Designing a Minibinder Against the bL12 C-Terminal Domain

The target was a Dictyobacter protein containing the C-terminal domain of the large ribosomal subunit protein bL12.

Target sequence: MHIFGGFKNRSQQWEPEKPSFTSLQEEIVWDLTYKGKIFAIKTYRVRTGVGLREAKQAVESIERELKAAANPYMDTDKLQSMVQAGQKLQAIKYYREMTGVGLKEAKEAVDWLGASLCNR

The site was a largely helical surface, rich in lysine and arginine, with exposed hydrophobic side chains among the charges. The binder was a helical protein of 92 residues.

Starting binder: MTLLEFFDYLKESFKNGEISSDEAQSQLLQFIEDNGLLDKIVEEEDDDEKFDVLLDYQEGLKFYIENGGNLDESYEEDLQEYFEEEYAEKFQ

In silico complex, binder last:
């Protein structure tokens, strides 16, 4: 059972050692999990030679598939936590992804939630 | 001052110990709001790609803070290169 290795040392502050991947998609999934989207985009560009726009679109498509498989429903506590932590842009994105509404509607919802939480 | 220039300023301020992680992230959002960038992109332009760039800045600053102060220069160069290209493509 050697999917990604390194589980044993999860408690250390080091990032896990990166395995060798043949599949580009598997490498991008690993990068998204352990390095973040920006690094995954760089990996995609290096492996494929495409420009930033194309690489970003490809990586974000993979990310959407992962999120859809993991969490199909909005977690209201998660949304409130993001707003309280000052992660307004992430909250807007999360709200859009889970509800399907447009940017303006999502921003209005997040602004309303933030005002409600601060005003208690 | 541009979003890219302010992003670079925040990275430097955190690296020098002048601001905390939370202060840096809070100041980035405040800059975006104070300059009307979020309102313009969302309310006037309705531009998903530009919104995603704002999010990339916030996520990239978080990544830098969580790792960049303790990581080698290669990660810092990768982050800066990404945002220089992103900014040129989306914000001229």
């Amino acid at each position: 059972m050697h999917i990604f290795g390194g589980f044993k040392n999860r408690s250390q502050q080091w990032e896990p050692e990166k395995p060798s991947f043949t599949s580009l998609q598997e490498e991008i999934v690993w990068d998204l999990t352990y390095k973040g989207k920006i690094f995954a985009i760089k990996t995609y560009r290096v492996r494929t030679g495409v420009g930033l726009r194309e690489a970003k679109q490809a990586v974000e498509s993979i990310e959407r598939e992962l999120k859809a498989a993991a969490n199909p429903y909005m977690d209201t506590d998660k949304l409130q936590s993001m707003v309280q932590a000052g992660q307004k842009l992430q909250a807007i994105k999360y709200y859009r992804e889970m509800t399907g509404v447009g940017l303006k509607e999502a921003k209005e919802a997040v602004d309303w939630l933030g005002a409600s939480l601060c005003n208690r | 001052m541009t979003l890219l220039e302010f992003f670079d300023y925040l990275k430097e301020s955190f690296k020098n110990g002048e601001i905390s992680s939370d202060e840096a992230q809070s100041q980035l959002l405040q800059f975006i709001e104070d300059n009307g960038l979020l309102d313009k992109i969302v309310e006037e332009e309705d531009d998903d790609e530009k919104f995603d760039v704002l999010l990339d800045y916030q996520e990239g600053l978080k990544f830098y803070i969580e790792n960049g102060g303790n990581l080698d220069e290669s990660y810092e160069e990768d982050l800066q290169e990404y945002f220089e290209e992103e900014y040129a493509e989306k914000f001229q």

One part of the site surrounded the target's Ile38, Phe39 and Leu52, and another its Leu89, Lys93 and Leu103. All structures and binding outcomes described here were computed, and none was measured. Each mutant carried one or more swaps in the binder and was compared with the parent, the best design up to that point.

The first mutant changed glutamate 49 to glutamine, tyrosine 82 to phenylalanine and phenylalanine 83 to tyrosine. Glu49 had no lasting contact, while both rings lay against the target's Ile38, and Tyr82 also reached Ile41 and Leu52. The mutant was predicted to be a weaker binder than the parent. It could not be placed reliably on the target, so the responsible swap remained unknown.

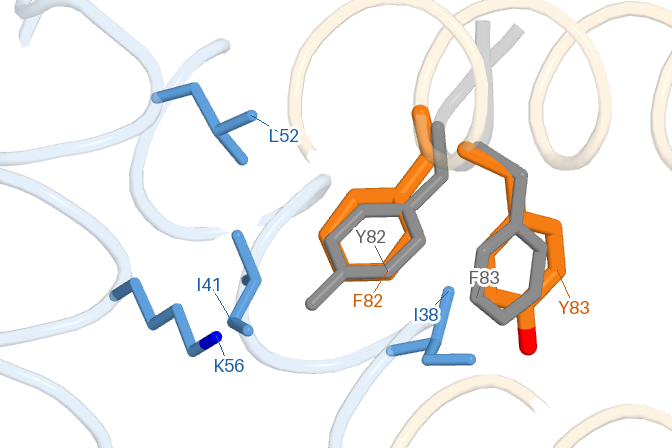
Tyrosine 82 to phenylalanine and phenylalanine 83 to tyrosine, laid onto the parent's pose, with old side chains gray, new ones orange and the target's Ile38, Ile41, Leu52 and Lys56 blue. Each close-up shows one of several predicted models, with close polar atoms joined by dashes; only those that persist from model to model count as bonds in the text.

The next changed glycine 60 to alanine, lysine 62 to arginine and aspartate 78 to phenylalanine. Gly60 grazed the target's Ile38, Lys62 grazed its Gln87, and Asp78 formed a salt bridge with its Lys42. Modelled binding moved upward, and this mutant became the parent. Ala60 and Arg62 stayed peripheral, but Phe78 spread across the target's Ile38, Ile41, Lys42, Arg45 and Leu52. The binder's Gln58 also replaced Glu59 as hydrogen-bond partner to the target's Gln90. Covering hydrophobic surface plausibly outweighed an exposed salt bridge, although the swaps were not separated here.

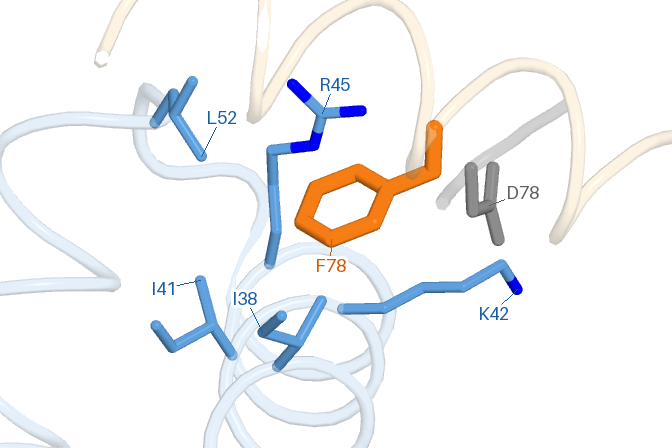
Aspartate 78 to phenylalanine, with the old binder laid onto the new pose, beside the target's Ile38, Ile41, Lys42, Arg45 and Leu52.

Aspartate 47 to glutamate was then combined with glutamine 58 to histidine and tyrosine 75 to phenylalanine. Asp47 had no regular partner, Gln58 met the target's Leu89 and Gln90, and Tyr75 rested on its Phe39. Against the parent, the mutant lost heavily on predicted affinity. No dependable pose emerged to show why such modest swaps mattered.

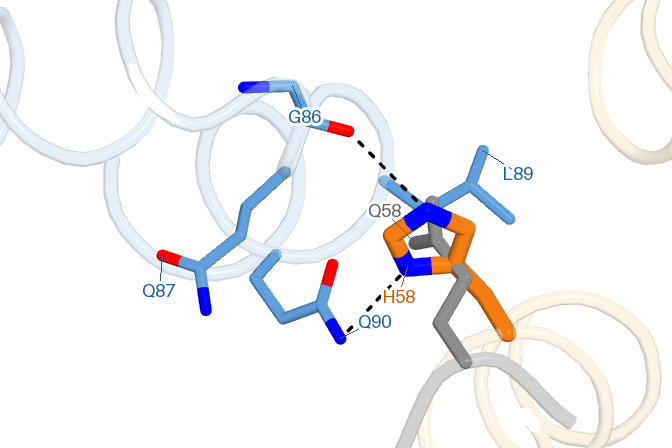
Glutamine 58 to histidine, near the target's Gly86, Gln87, Leu89 and Gln90.

Another mutant changed aspartate 46 to serine, arginine 62 to methionine and phenylalanine 78 to methionine. Asp46 skimmed the target's Leu103 and Lys104, Arg62 skimmed its Gln90, and Phe78 covered the patch around its Ile38. These swaps lowered the computed affinity. Ser46 found no partner, while Met62 settled against the target's Gln87 and Gln90. Met78 reached Ile38, Phe39 and Lys42 but gave up Ile41, Arg45 and Leu52, suggesting that a flexible chain covered this patch less well than a ring.

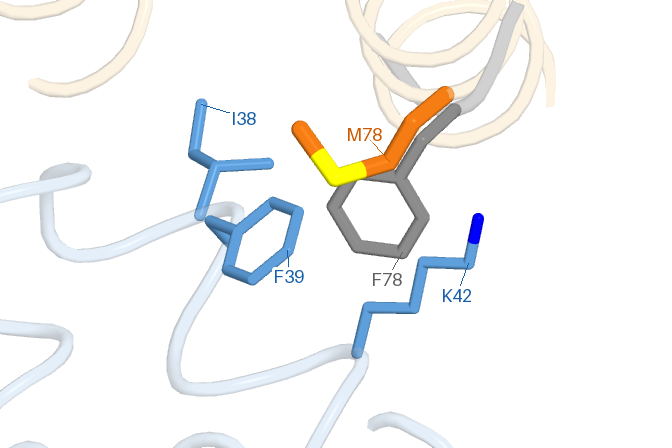
Phenylalanine 78 to methionine, with the old binder laid onto the new pose, beside the target's Ile38, Phe39 and Lys42.

Glutamine 58 to histidine was next made alone, at the residue that leaned on the target's Leu89 and hydrogen-bonded to its Gln90. For predicted binding, the swap was detrimental. His58 only brushed these residues, and the binder's Glu59 lost its hold on the target's Gly36 and Lys37. The stiffer ring probably could not reproduce the amide's hydrogen bond.

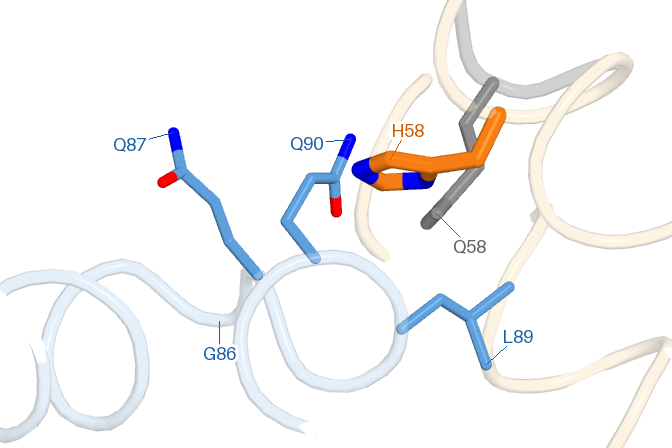
Glutamine 58 to histidine, shown with the target's Gly86, Gln87, Leu89 and Gln90.

Phenylalanine 63 to glutamine altered a residue that lay against the target's Lys35 and Phe39. This mutant was expected to be a far weaker binder than the parent. It had no credible pose, but the single swap showed that the position mattered. A polar amide was presumably a poor substitute for a ring beside an aromatic group and the hydrocarbon stem of a lysine.

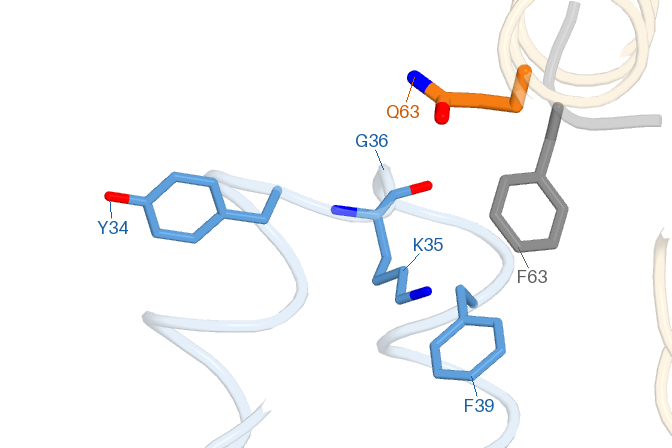
Phenylalanine 63 to glutamine, near the target's Tyr34, Lys35, Gly36 and Phe39.

The following mutant changed aspartate 8 to asparagine, isoleucine 41 to threonine, phenylalanine 78 to aspartate and leucine 79 to lysine. Asp8 had no stable target contact, Ile41 grazed the target's Leu103, and Phe78 and Leu79 both covered its Ile38. Modelled binding moved sharply downward. The complex could not be resolved with confidence, though placing charges against hydrophobic surface was a likely cause.

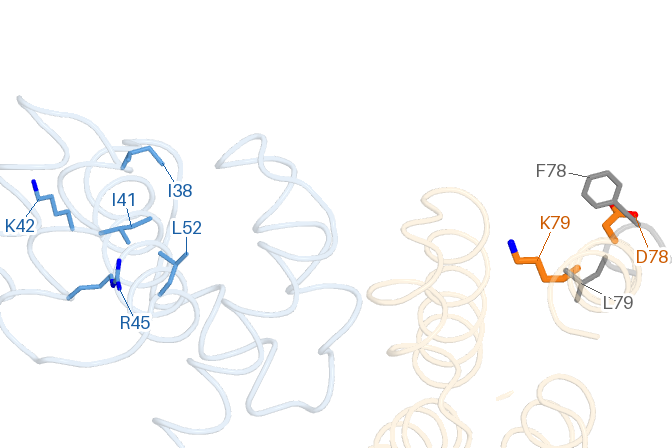
Phenylalanine 78 to aspartate and leucine 79 to lysine, near the target's Ile38, Ile41, Lys42, Arg45 and Leu52.

Phenylalanine 78 to aspartate was then made alone, replacing the ring that spanned the target's Ile38, Ile41, Lys42, Arg45 and Leu52. The mutant lost badly on computed affinity. It again lacked a reliable pose, which supported a major role for the ring in this parent. The starting design had docked with Asp78, however, so the severity may have depended on the swaps at binder positions 60 and 62.

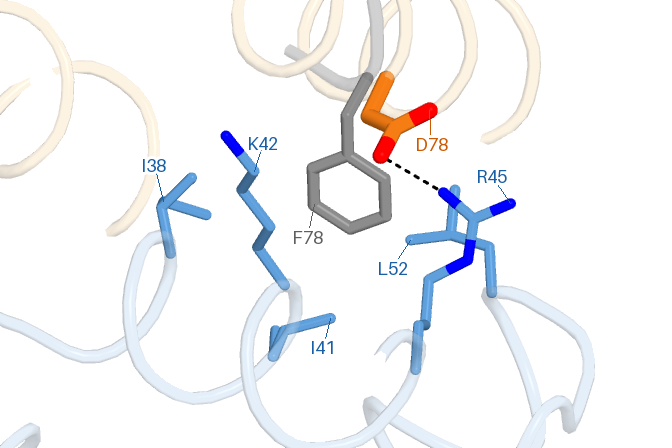
Phenylalanine 78 to aspartate, beside the target's Ile38, Ile41, Lys42, Arg45 and Leu52.

Leucine 38 to glutamate came with phenylalanine 51 to tryptophan and tyrosine 82 to valine. Leu38 touched the target's Leu89 and Lys107, Phe51 its Leu89, Ile92, Lys93 and Leu103, and Tyr82 its Ile38, Ile41 and Leu52. Together the swaps greatly lowered predicted affinity. No trustworthy pose was found, and a buried charge, an oversized ring or lost coverage could each have contributed.

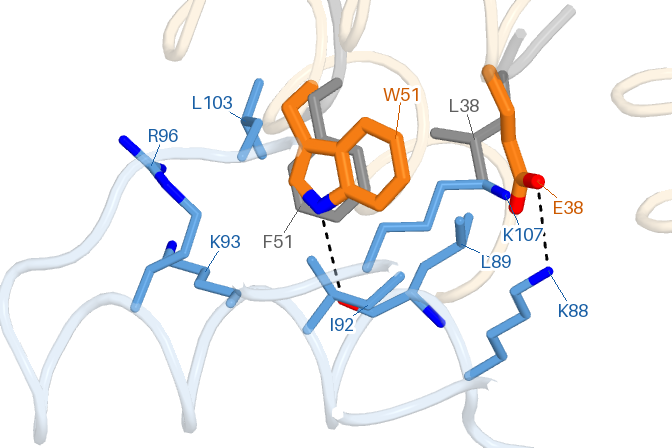
Phenylalanine 51 to tryptophan and leucine 38 to glutamate, near the target's Lys88, Leu89, Ile92, Lys93, Arg96, Leu103 and Lys107.

Phenylalanine 51 to leucine changed only the residue seated among the target's Leu89, Ile92, Lys93 and Leu103. For modelled binding it was strongly beneficial, and the mutant became the parent. Leu51 itself touched less, keeping only Lys93, but the binder's Asp46 gained a salt bridge to the target's Arg96 and a hydrogen bond to the backbone of its Leu103. The smaller side chain may have let the neighboring loop settle closer.

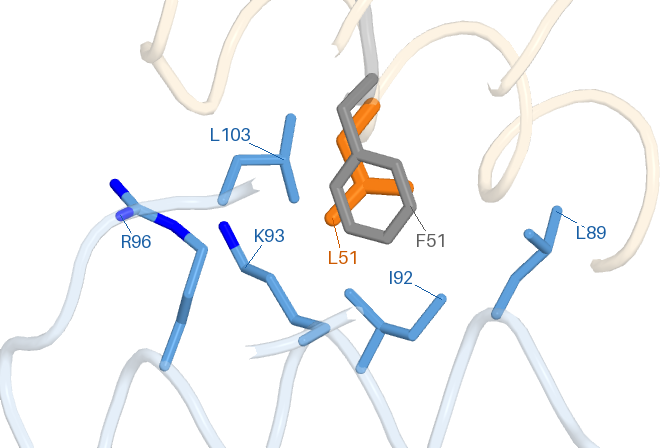
Phenylalanine 51 to leucine, among the target's Leu89, Ile92, Lys93, Arg96 and Leu103.

Glutamine 58 to histidine was repeated in this parent, where Gln58 still met the target's Leu89 and Gln90. The mutant was predicted to be the weaker binder. His58 kept Leu89 but lacked the hydrogen bond to Gln90, and the binder's Leu38 slipped off Leu89. As before, the missing hydrogen bond offered a likely explanation.

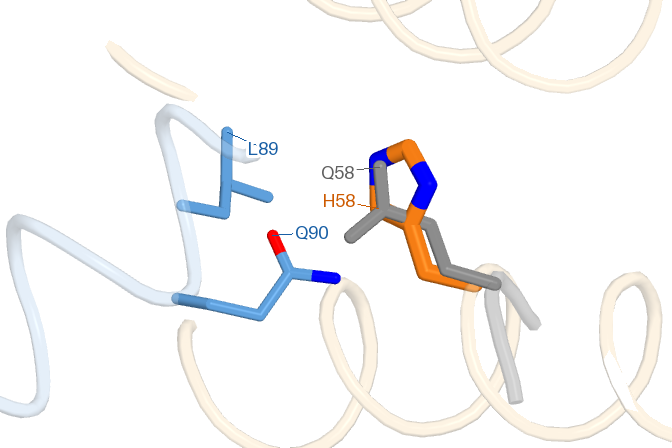
Glutamine 58 to histidine, beside the target's Leu89 and Gln90.

The next mutant changed aspartate 52 to glutamate, glutamine 58 to tyrosine, phenylalanine 63 to tyrosine and tyrosine 75 to tryptophan. Asp52 paired with the target's Lys93 near its Glu60, Gln58 bonded to its Gln90, and both rings touched its Phe39. Computed binding moved far downward. Glu52 added a salt bridge to the target's Lys37 but approached its Glu97, and Trp75 reached its Lys42. Tyr58 lost the hydrogen bond, Tyr63 lost the target's Lys35, and the Asp46 salt bridge disappeared. The added bulk may have disturbed the fit across the interface.

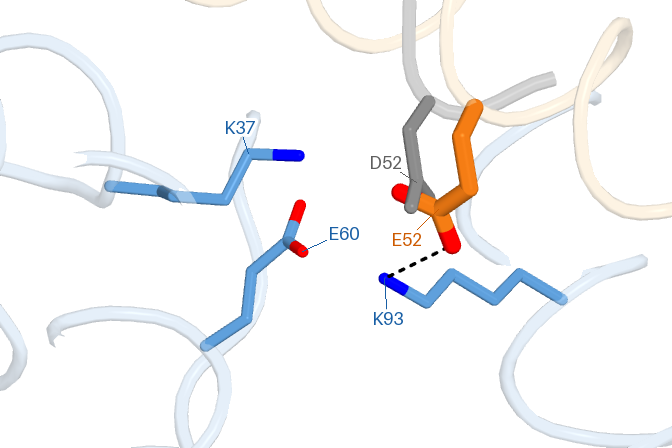
Aspartate 52 to glutamate, with the target's Lys37, Glu60 and Lys93.

Isoleucine 41 to valine was combined with leucine 55 to valine, serine 74 to aspartate and lysine 90 to tyrosine. Ile41 grazed the target's Leu103, Leu55 touched its Leu89, Gln90 and Lys93, Ser74 hydrogen-bonded to its Lys42, and Lys90 sat near its Arg53 and Lys56. The mutant won on predicted affinity and became the parent. Val55 kept only Leu89, Val41 and Asp74 made glancing contacts, and Tyr90 had no steady partner. Elsewhere, the binder's Glu59 bonded to the target's Gln90, and its Phe83 met the target's Ile38. Relief of positive-charge repulsion may have helped, but no swap was isolated.

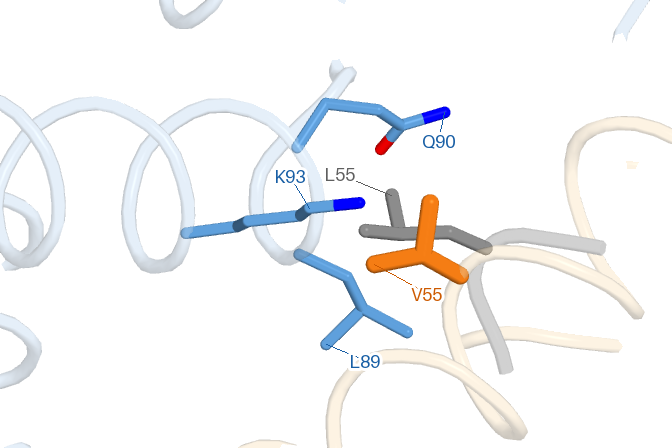
Leucine 55 to valine, near the target's Leu89, Gln90 and Lys93.

Glutamate 33 to proline replaced a helical residue that formed a salt bridge with the target's Lys88. The swap lowered modelled affinity. Pro33 made no lasting contact, and the binder's Leu29 left the target's Leu89. Both the lost charge and proline's tendency to distort helices could have been responsible.

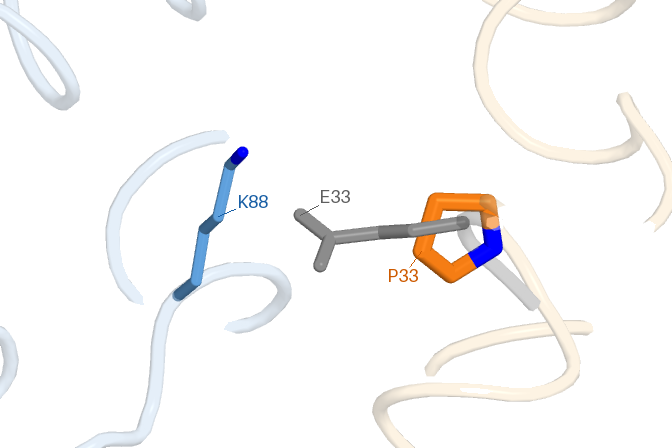
Glutamate 33 to proline, beside the target's Lys88.

A further mutant changed glutamate 43 to lysine, leucine 51 to tyrosine, valine 55 to glutamine and asparagine 67 to tryptophan. Glu43 lay against the target's Lys104, Leu51 now touched its Lys93 and Leu103, Val55 touched its Leu89, and Asn67 had no regular partner. The set was severely detrimental to predicted binding. Without a dependable pose, charge repulsion, renewed bulk at position 51 and polarity at position 55 all remained possible causes.

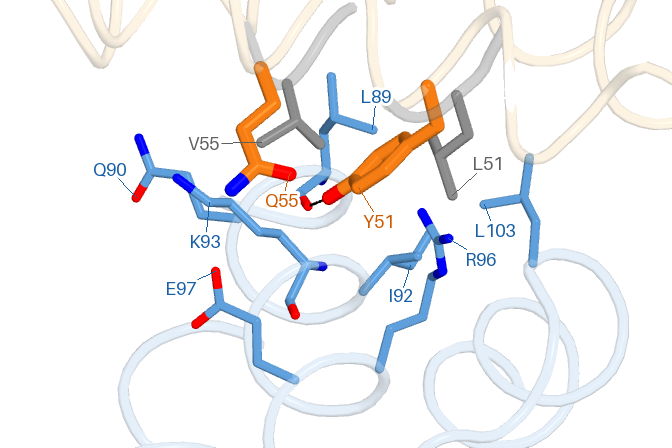
Leucine 51 to tyrosine and valine 55 to glutamine, near the target's Leu89, Gln90, Ile92, Lys93, Arg96, Glu97 and Leu103.

Aspartate 52 to glutamine came with arginine 62 to serine, leucine 79 to methionine and glutamate 81 to aspartate. Asp52 and Glu81 formed salt bridges with the target's Lys93 and Arg45, respectively, while Arg62 skimmed its Gln87 and Gln90 and Leu79 rested on its Ile38. The mutant was expected to be a much weaker binder than the parent. Gln52 made a hydrogen bond in place of its salt bridge, Asp81 no longer reached Arg45, Ser62 lost contact, and Met79 only brushed Ile38. The Asp46 salt bridge also broke, so the losses probably accumulated.

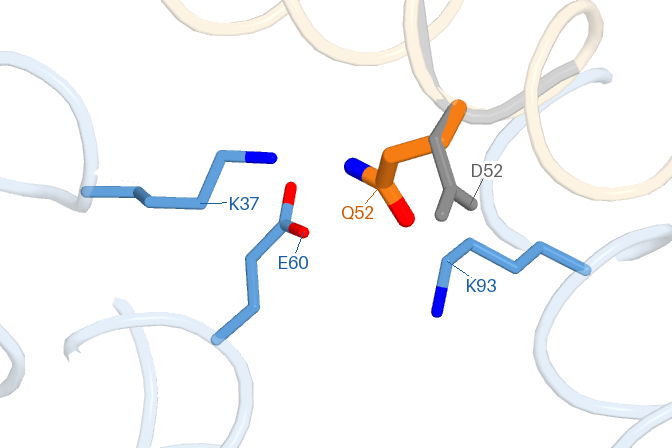
Aspartate 52 to glutamine, with the target's Lys37, Glu60 and Lys93.

Leucine 51 to valine shortened the side chain touching the target's Lys93 and Leu103. Modelled binding moved downward. Val51 kept only Leu103, and despite some new contacts elsewhere, the binder's Asp46 and Glu86 lost their salt bridges to the target's Arg96 and Lys56. The position seemed to have an optimal size, with phenylalanine too large and valine too short.

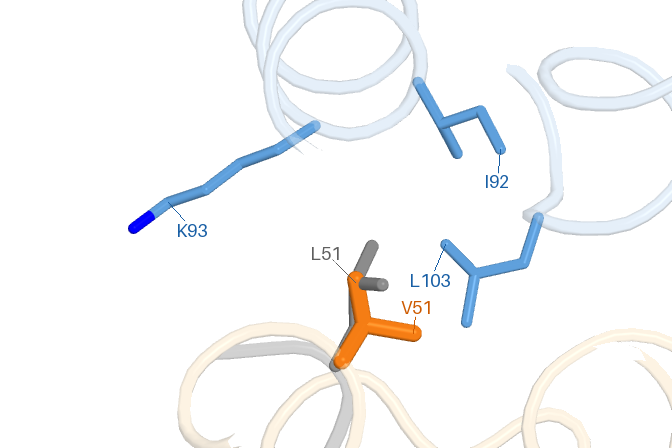
Leucine 51 to valine, beside the target's Ile92, Lys93 and Leu103.

Aspartate 46 to glutamate was joined by leucine 54 to isoleucine and tyrosine 82 to isoleucine. Asp46 held the target's Arg96 and Leu103 backbone, Leu54 grazed its Leu89, and Tyr82 covered its Ile38, Ile41, Leu52 and Lys56. The mutant lost on computed affinity. Ile54 sat more firmly on Leu89, but Glu46 made neither of the aspartate's bonds, and Ile82 fell short of Lys56, which also lost its salt bridge to the binder's Glu86. Keeping the charge at position 46 was apparently insufficient without the matching length.

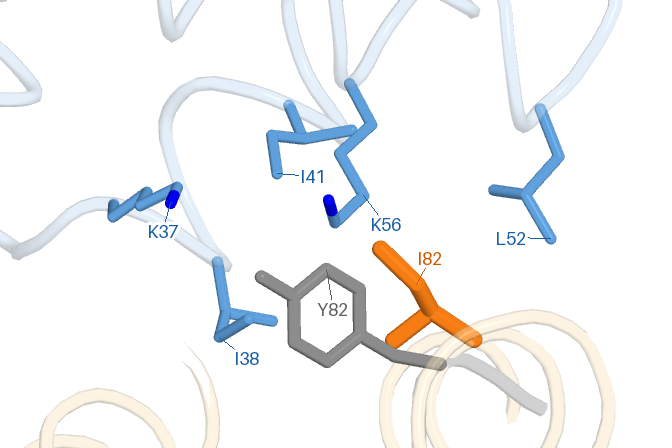
Tyrosine 82 to isoleucine, near the target's Lys37, Ile38, Ile41, Leu52 and Lys56.

Another mutant changed leucine 29 to phenylalanine, glutamate 49 to isoleucine, arginine 62 to lysine and tyrosine 75 to arginine. Leu29 touched the target's Leu89, Tyr75 touched its Ile38 and Phe39, and the other residues contributed little direct contact. These swaps sharply lowered predicted affinity. The pose shifted and the Asp46 salt bridge was lost. Phe29 added the target's Lys88, while Arg75 left its Ile38 and paired with its Glu15 close to its Lys35. That repulsion and the lost hydrophobic contact may have outweighed the gains.

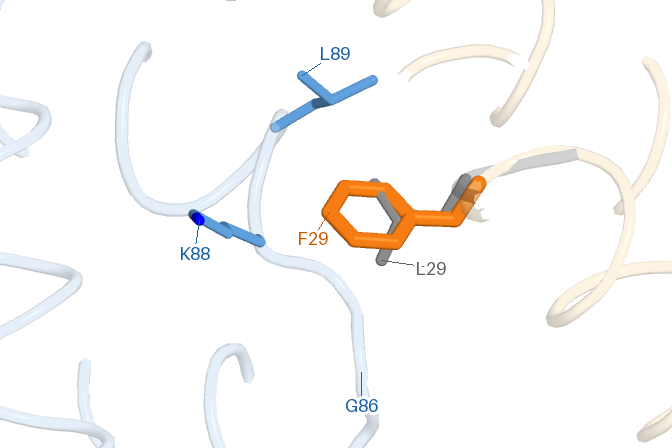
Leucine 29 to phenylalanine, beside the target's Gly86, Lys88 and Leu89.

The best design overall carried Val41, Leu51, Val55, Ala60, Arg62, Asp74, Phe78 and Tyr90 in place of the starting residues. It had a confidently modelled interface and was predicted to bind far better than the starting design.

Final binder: MTLLEFFDYLKESFKNGEISSDEAQSQLLQFIEDNGLLDKVVEEEDDDEKLDVLVDYQEALRFYIENGGNLDEDYEEFLQEYFEEEYAEYFQ

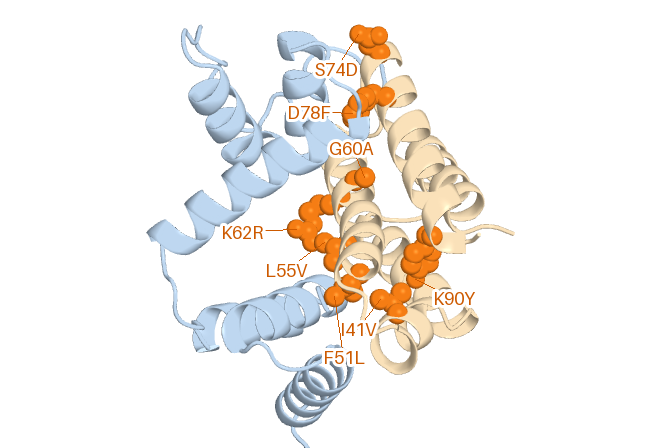
The whole final complex, with the target pale blue, the binder pale orange and the side chains that differ from the start as orange spheres.

The predictions favored a binder that covered both hydrophobic patches. Around the target's Ile38, Phe39, Ile41 and Leu52, they favored aromatic side chains, most clearly phenylalanine at binder positions 63 and 78, supported by Tyr75, Leu79, Tyr82 and Phe83. Around the target's Leu89, Lys93 and Leu103, they favored aliphatic side chains, above all leucine at binder position 51, alongside Leu29, Leu38, Val42 and Val55.

At the rim, the favored design met the target's positive charges with acids. The binder's Asp46 paired with the target's Arg96, a bond missing from several weaker mutants, and its Glu33, Asp52, Glu81 and Glu86 paired with the target's Lys88, Lys93, Arg45 and Lys56, respectively. On the binder, the predictions disfavored polar replacements for the rings at 63 and 78, phenylalanine or valine at 51, histidine for glutamine at 58 and proline at 33. Less certainly, because such swaps came in groups, they also disfavored added positive charge facing this already basic surface.